The target is an SLH domain-containing protein from Eubacteriales: MKKFSPDSYITRGALVTALGRMAELDTNKYTTSSFTDIKAGTTYSPYIEWACEEGIIKGISNDKFAPNRPITREEVALILQNYANATYYKLPITREMTTYADASSISSPYKDAVNAMQQAGIMMGGSNHMFNPKSYTTRAEVSSMLHRFIKLTIDPATAQGWEIDDSGQWLYYKEGLMVANKWLQIDDKWYYFNADGSLAKSTLVDGYEVDENGMRKDK

The starting design is a 63-residue helical minibinder: DFEKLFKEFKDDPLGAAMLIFYLITRHPEFREFVLEVLKKNPNISVDELFKLVKEFYEKKEKQ

Co-folded model of the target and the binder:
Amino acid sequence: MKKFSPDSYITRGALVTALGRMAELDTNKYTTSSFTDIKAGTTYSPYIEWACEEGIIKGISNDKFAPNRPITREEVALILQNYANATYYKLPITREMTTYADASSISSPYKDAVNAMQQAGIMMGGSNHMFNPKSYTTRAEVSSMLHRFIKLTIDPATAQGWEIDDSGQWLYYKEGLMVANKWLQIDDKWYYFNADGSLAKSTLVDGYEVDENGMRKDK
Amino acid sequence: DFEKLFKEFKDDPLGAAMLIFYLITRHPEFREFVLEVLKKNPNISVDELFKLVKEFYEKKEKQ
Repeated sequence: MKKFSPDSYITRGALVTALGRMAELDTNKYTTSSFTDIKAGTTYSPYIEWACEEGIIKGISNDKFAPNRPITREEVALILQNYANATYYKLPITREMTTYADASSISSPYKDAVNAMQQAGIMMGGSNHMFNPKSYTTRAEVSSMLHRFIKLTIDPATAQGWEIDDSGQWLYYKEGLMVANKWLQIDDKWYYFNADGSLAKSTLVDGYEVDENGMRKDK
Repeated sequence: DFEKLFKEFKDDPLGAAMLIFYLITRHPEFREFVLEVLKKNPNISVDELFKLVKEFYEKKEKQ
């Protein structure tokens, strides 16, 4: 078993192997390989064949899988949707859908999954409302997405409130909508959210100073 | 077998999250346990939650 690092990118092969182990896959049913870069009979070969057959992930071409390539964000979205389906969990709609600035860069097979992740509150964009569909995903980032999944299965209301976006910026969701262009009082403290939803920090807004944590200073 | 998976994913936050998700969607007793944990500690990490879920599983198996 390879050592895991939260900051390393997760590979395509590693993720599908983990999913296959969780699904208690009967590896005897998957004895051949459709991909020239995957040797039949290796430990991970059955999981790759299974995942492609189930539509969890796709090869990069008709005959290549690229098991050691880091996984992209749009690929993670599809995997998470398929994982929810495989576990019979119906993804909730807890946030209103918005169009990402880079929506045209999301490949067609992933568009529905990316939308589902946004509406469920599992994946969101970062700076400038970008989804970044082709960016690689770290192990820690996927773990955080699954953590949101866990919370949602318990209480859909966990999709509301404070959230950290992909750029590390604090956002606030109220009744499914990202708070933007306004002051909001949260737990008796005032905060300002910029046009892009980001929390204003260490600056002056409407004549009021906000500190490093975004809290408005009293006069 | 869950016992083997708990050992395998001990130092794998992604595998840990996946196992927790699988358990809470398929097994109501794990769902109820995780609900109680999240009520007490809403910001609990995946690693700590995994530890508690593992302890819950082990306690249940002794009964």

The site lies mostly on two helical stretches of the target, one around A18 to M22 and the other from R139 to I154, with Y83 and the loop residues F4, I10 and E24 nearby. The starting design has no reliably predicted position on the target. Every structure and binding outcome here is computed, and none is measured. Each variant is made from the best design so far, the parent, and compared with it.

## Variant 1: R26→Q

R26→Q removes a positive charge from the binder's second helix. With the parent's placement uncertain, the arginine has no assignable partner. The variant is predicted to bind about as tightly as the parent, which stays. Q26 makes no consistent contact with the target.

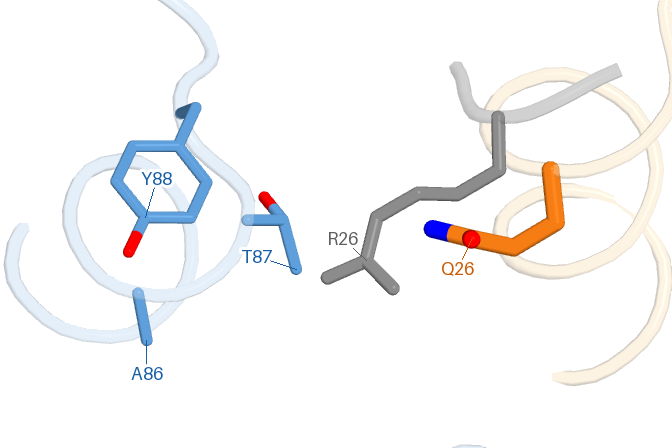
R26→Q with target A86, T87 and Y88, showing the old side chain in gray, the new one in orange and target residues in blue. These views use one predicted model apiece and draw its polar contacts as dashes; the text follows the consensus of the predictions, so the two can differ.

## Variant 2: V46→I

V46→I adds a carbon to a binder valine in helix 4 that has no established contacts. The predicted grip neither tightens nor loosens appreciably, and the mutation is not kept. I46 does lie against target H147, but that contact is apparently not enough to help.

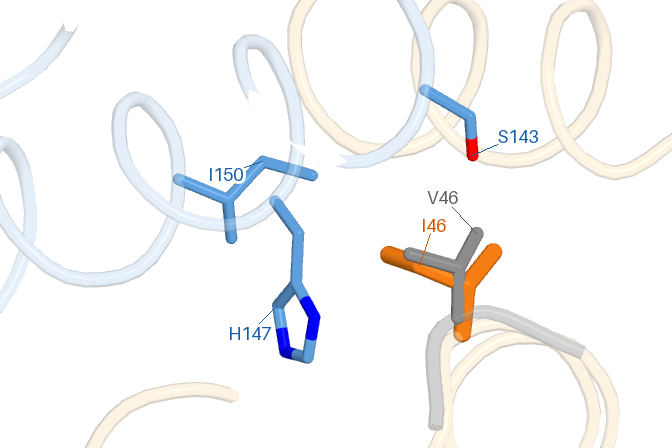
V46→I with target S143, H147 and I150.

## Variant 3: L38→V

L38→V shortens a hydrophobic side chain in binder helix 3, again with no known partner. It is predicted to roughly preserve affinity, and the parent stands. The binder still has no settled position, so we learn little about the size needed here.

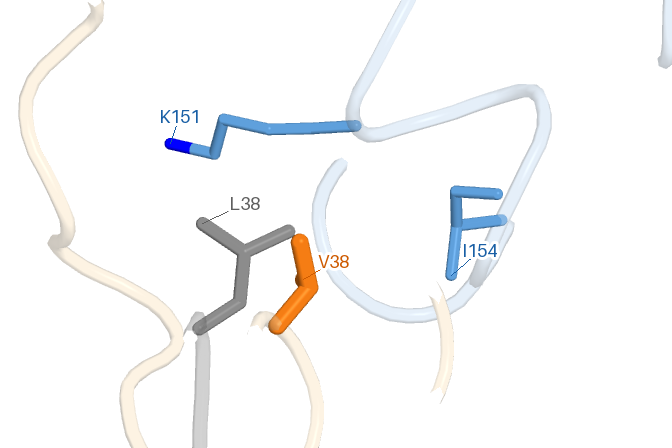
L38→V with target K151 and I154.

## Variant 4: R26→H

R26→H replaces the binder's helix 2 arginine, whose contacts remain undefined, with a shorter, mostly neutral ring. Following this mutation, predicted binding is essentially unaltered, and arginine stays. The placement remains uncertain: like glutamine, histidine does not rescue the design.

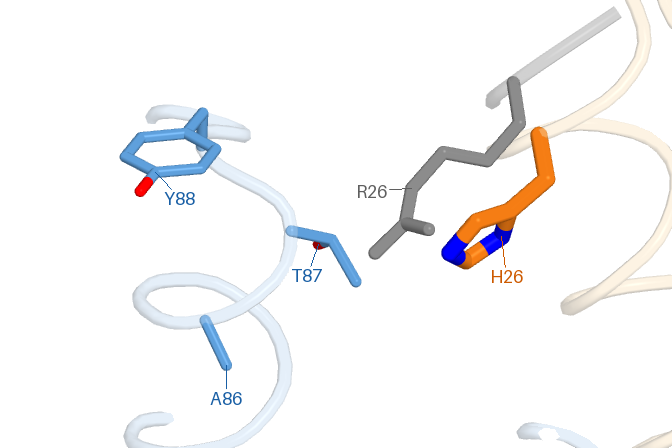
R26→H with target A86, T87 and Y88.

## Variant 5: D12→A

D12→A strips the carboxylate from the binder loop leading into helix 2, where no contact can yet be assigned. The modelled interface becomes weaker, and the mutation is dropped. The variant cannot be placed reliably either, so contacts offer no explanation.

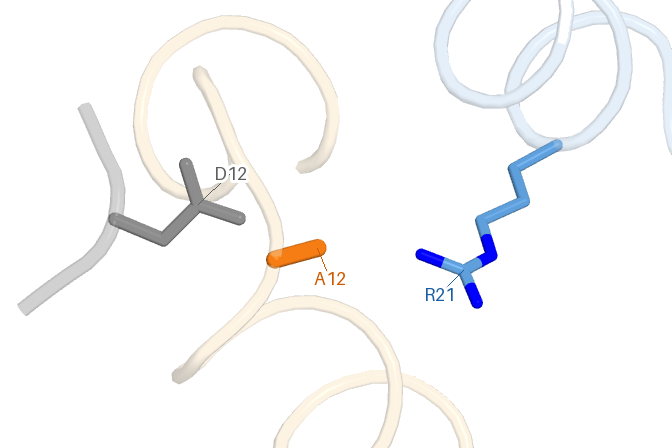
D12→A with target R21, the old binder laid onto the new pose.

## Variant 6: Y22→T

Y22→T trades a large aromatic residue in binder helix 2, without defined partners, for a small polar one. Predicted affinity more or less stays put, and the parent is retained. Since neither design docks convincingly, this is no evidence that the tyrosine would be dispensable in a formed interface.

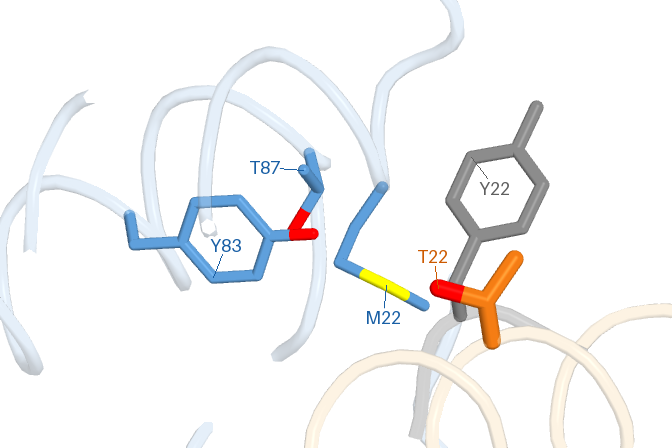
Y22→T with target M22, Y83 and T87.

## Variant 7: R31→F

R31→F puts an aromatic ring in binder helix 3, replacing an arginine with no established contacts. The variant is predicted to bind less tightly than the parent and is set aside. Its position is also unresolved, leaving the cause unclear.

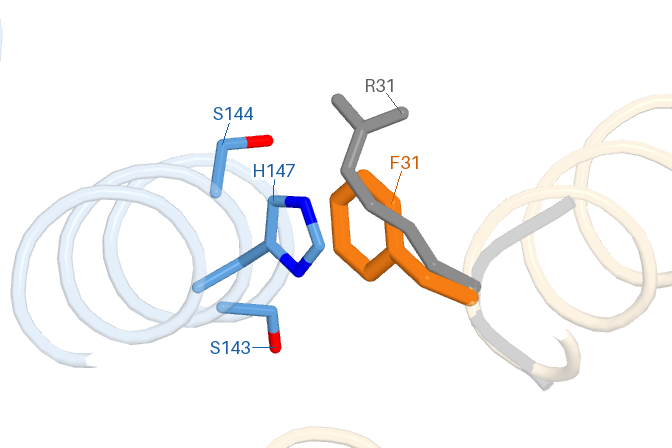
R31→F with target S143, S144 and H147, the old binder laid onto the new pose.

## Variant 8: L14→I, G15→M and N43→H

L14→I and G15→M alter neighbors near the start of binder helix 2, while N43→H alters the loop before helix 4. None of the old residues has a dependable contact. The predicted grip tightens greatly, and this variant becomes the parent.

The binder now has a defined position. I14 nestles against target F4, R139, V142 and S143, M15 lies across A18, R21 and M22, and H43 meets W162. Methionine offers a flexible nonpolar side chain where glycine had none, and it generally favors a helix more. Isoleucine's branch near the backbone may suit the neighboring surface. Both are plausible reasons, but the mutations arrive together and none can be credited alone.

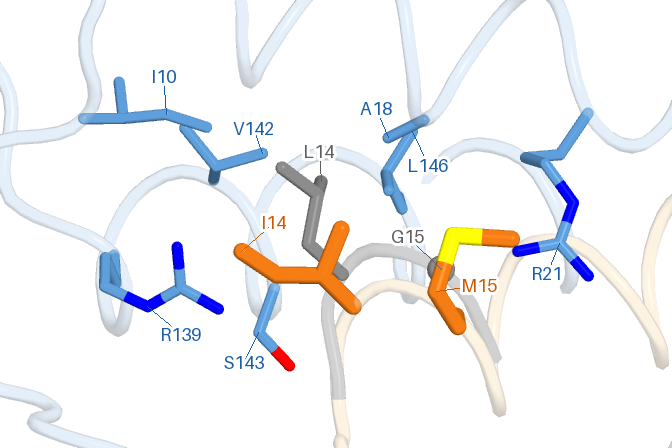
L14→I and G15→M with target I10, A18, R21, R139, V142, S143 and L146.

## Variant 9: D12→T

In the new parent, the binder's loop residue D12 forms a salt bridge with target R139. D12→T substitutes a neutral side chain of similar size. It is predicted to reduce affinity sharply and is rejected. The binder loses its defined position. Threonine cannot supply the charge, which may be the problem, and the earlier setback with alanine is consistent with a need for aspartate here.

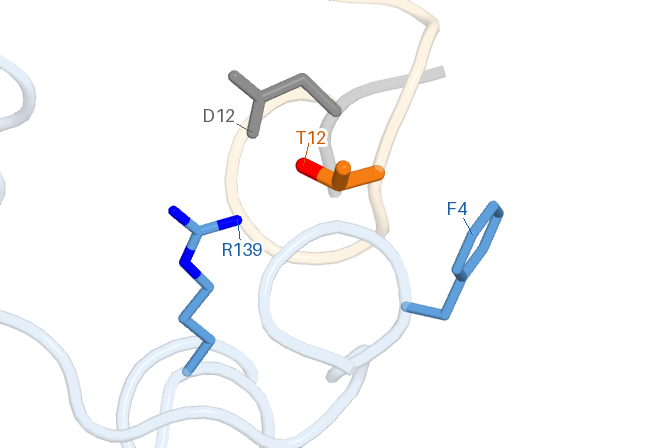
D12→T with target F4 and R139.

## Variant 10: E8→R, D11→M and V34→I

E8→R reverses the charge of a binder helix 1 residue that pairs with target R21. D11→M replaces a loop residue that only brushes target F4, and V34→I enlarges a helix 3 residue resting on target I154. Following these mutations, predicted binding is greatly reduced, and none is kept. No reliable docking remains. An arginine facing R21 would turn attraction into repulsion, making it a natural suspect, though the other changes could contribute.

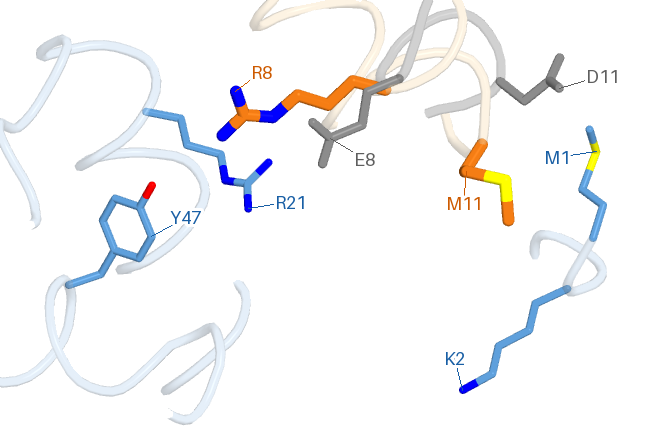
D11→M and E8→R with target M1, K2, R21 and Y47.

## Variant 11: K39→R

K39→R preserves the charge of a binder helix 3 residue that has no persistent contact with the target. The modelled interface becomes much weaker, so lysine stays. R39 finds no steady partner either, while elsewhere binder M15 loses touch with target M22. The local contacts do not explain so large an effect.

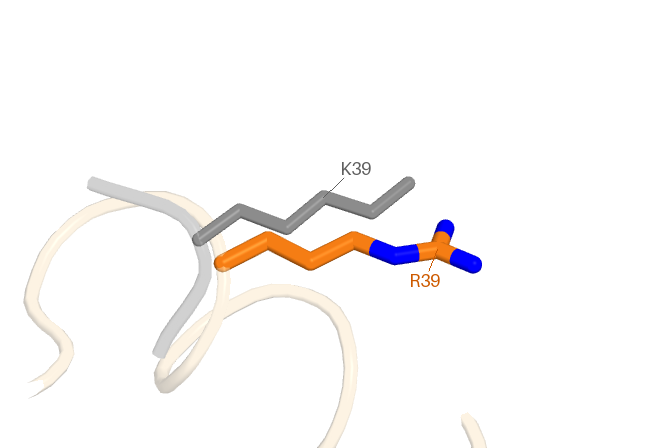
K39→R, with no target residue close enough to be drawn.

## Variant 12: V46→L

V46→L lengthens the binder helix 4 side chain that now rests on target H147. Predicted affinity increases, and this variant becomes the parent. L46 keeps the H147 contact. Elsewhere, binder R31 gains a hydrogen bond to the backbone of target T153, while the backbone of binder P42 loses one to target K151.

Leucine reaches farther than valine and sits more comfortably in a helix, so it may seat the binder a little differently. Isoleucine brought no gain here, but it was tried in a different parent, so the two are not directly comparable.

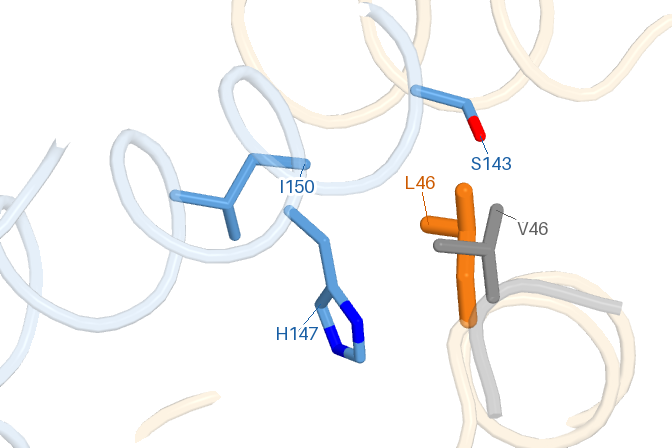
V46→L with target S143, H147 and I150.

## Variant 13: L49→I

L49→I moves a branch closer to the backbone in binder helix 4, at a residue that just grazes target I150. The variant is predicted to bind far less tightly than the parent and is discarded. Its placement becomes uncertain. So marginal a contact hardly accounts for that; perhaps leucine's shape matters to the packing of the binder's own helices.

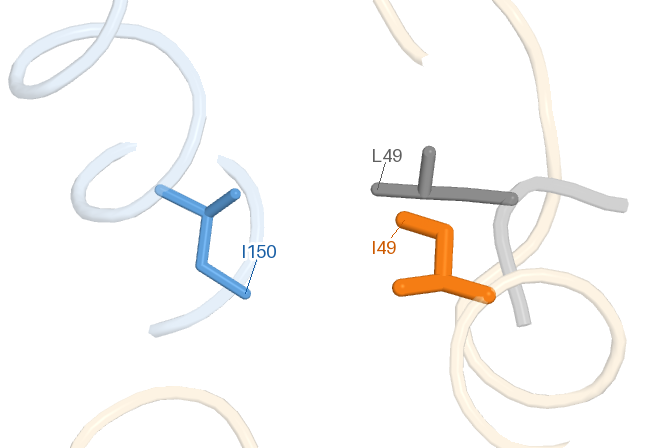
L49→I with target I150.

## Variant 14: F21→L

F21→L replaces a ring in binder helix 2 that lies against target F149 and T153 with a smaller aliphatic group. The predicted grip tightens, and the mutation is carried forward. L21 still meets F149 but now touches I150 in place of T153. Leucine probably fits this nonpolar stretch of helix more neatly than the broad, rigid ring does.

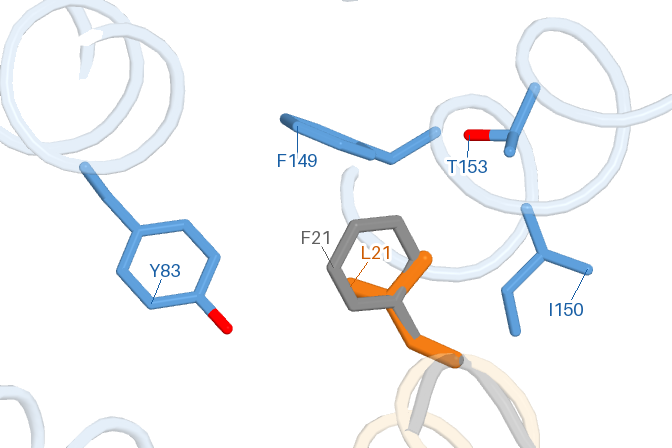
F21→L with target Y83, F149, I150 and T153.

## Variant 15: M18→Q

Binder M18, in helix 2, sits among target L19, M22 and L146. M18→Q keeps roughly its length but makes the tip polar. This is predicted to reduce affinity greatly, and methionine stays.

Q18 touches the same residues and adds target A18. However, binder Y22 loses its hydrogen bond and packing with target E24, and binder R26 loses its salt bridge to E24. An amide among nonpolar side chains gives up water without good replacement partners, and the resulting poor fit may disturb contacts farther along the helix.

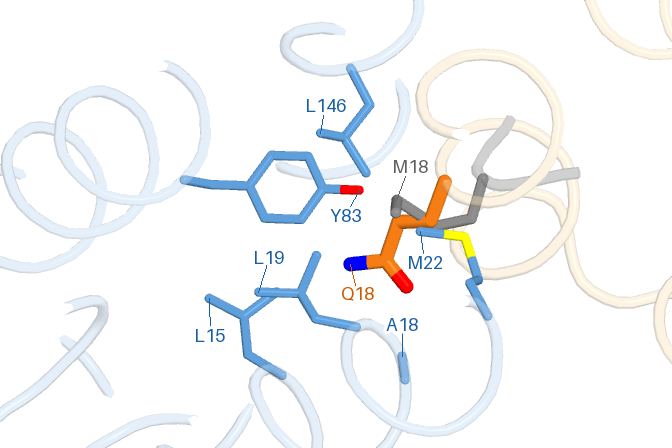
M18→Q with target L15, A18, L19, M22, Y83 and L146.

## Variant 16: L5→I, E8→Q and A17→Y

In binder helix 1, L5→I reshapes a contact with target M22, and E8→Q neutralizes the partner of target R21. In helix 2, A17→Y enlarges a residue lying against target L146. Following these mutations, predicted binding is sharply reduced, and the parent is unchanged. The variant has no dependable position. Tyrosine may be too bulky where alanine already reaches the target, and glutamine cannot form the salt bridge, but the effects cannot be separated.

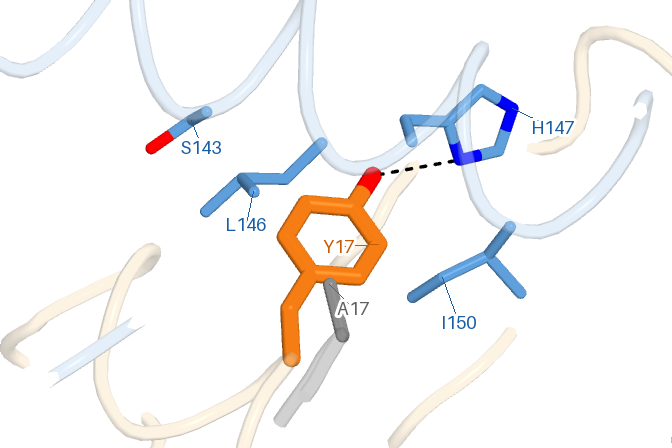
A17→Y with target S143, L146, H147 and I150.

## Variant 17: D12→M

D12→M puts a long nonpolar side chain in the binder loop, where the aspartate in this parent only skims target F4 and R139. The modelled interface becomes much weaker, and the mutation is not kept. M12 has no consistent partner, binder L5 loses target M22, and binder M18 picks up target Y83.

Alanine, threonine and methionine have all fared worse than aspartate. With the salt bridge no longer evident in this parent, the reason may be a looser attraction to R139 or a role in shaping the loop.

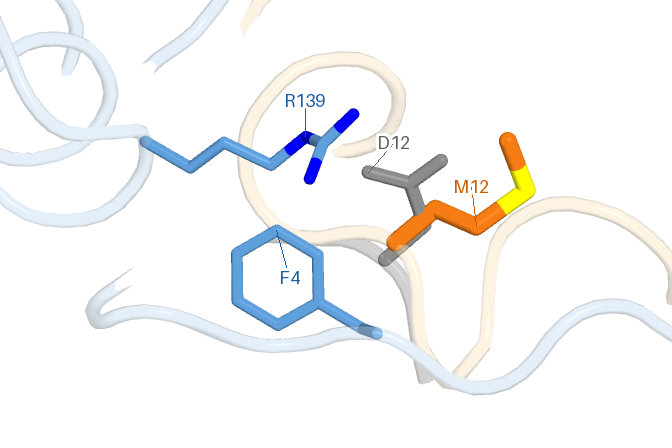
D12→M with target F4 and R139.

## What the target wants

The best design is variant 14, which carries L14→I, G15→M, F21→L, N43→H and V46→L. It has a confidently modelled interface and is predicted to bind far better than the start.

Its sequence is: DFEKLFKEFKDDPIMAAMLILYLITRHPEFREFVLEVLKKNPHISLDELFKLVKEFYEKKEKQ

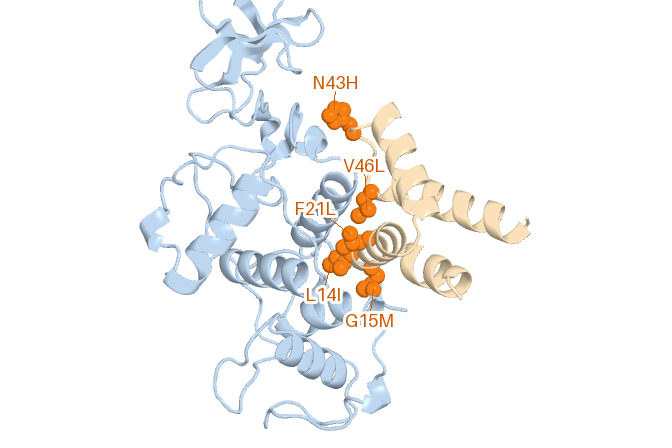
The whole final complex, with the target in pale blue, the binder in pale orange and side chains that differ from the start as orange spheres.

The predictions favor a largely nonpolar face on binder helix 2. At its start, P13 and I14 cover target F4, I14 also reaches R139, V142 and S143, and M15 lies on A18 and R21. In the middle, the small A17 and the hydrophobic M18 meet target L146, while M18 and L19 join helix 1's L5 around target M22. Farther along, I20, L21 and I24 cover the target's F149, I150, T153 and I154, with leucine preferred to phenylalanine at binder position 21.

The later helices extend that surface. Binder R31, V34, L35 and L38 gather around target I154, and L46, preferred to valine, rests on H147, which also hydrogen-bonds to the backbone of binder I44. Complementary polar groups flank the nonpolar contacts: binder E8 pairs with target R21, and binder Y22 and R26 engage target E24.

The predictions argue against putting a polar amide at binder position 18 or replacing D12 and, less certainly, against removing E8's negative charge or adding bulk at A17. They also favor keeping K39 and L49, where even conservative substitutions are costly despite little or no contact with the target.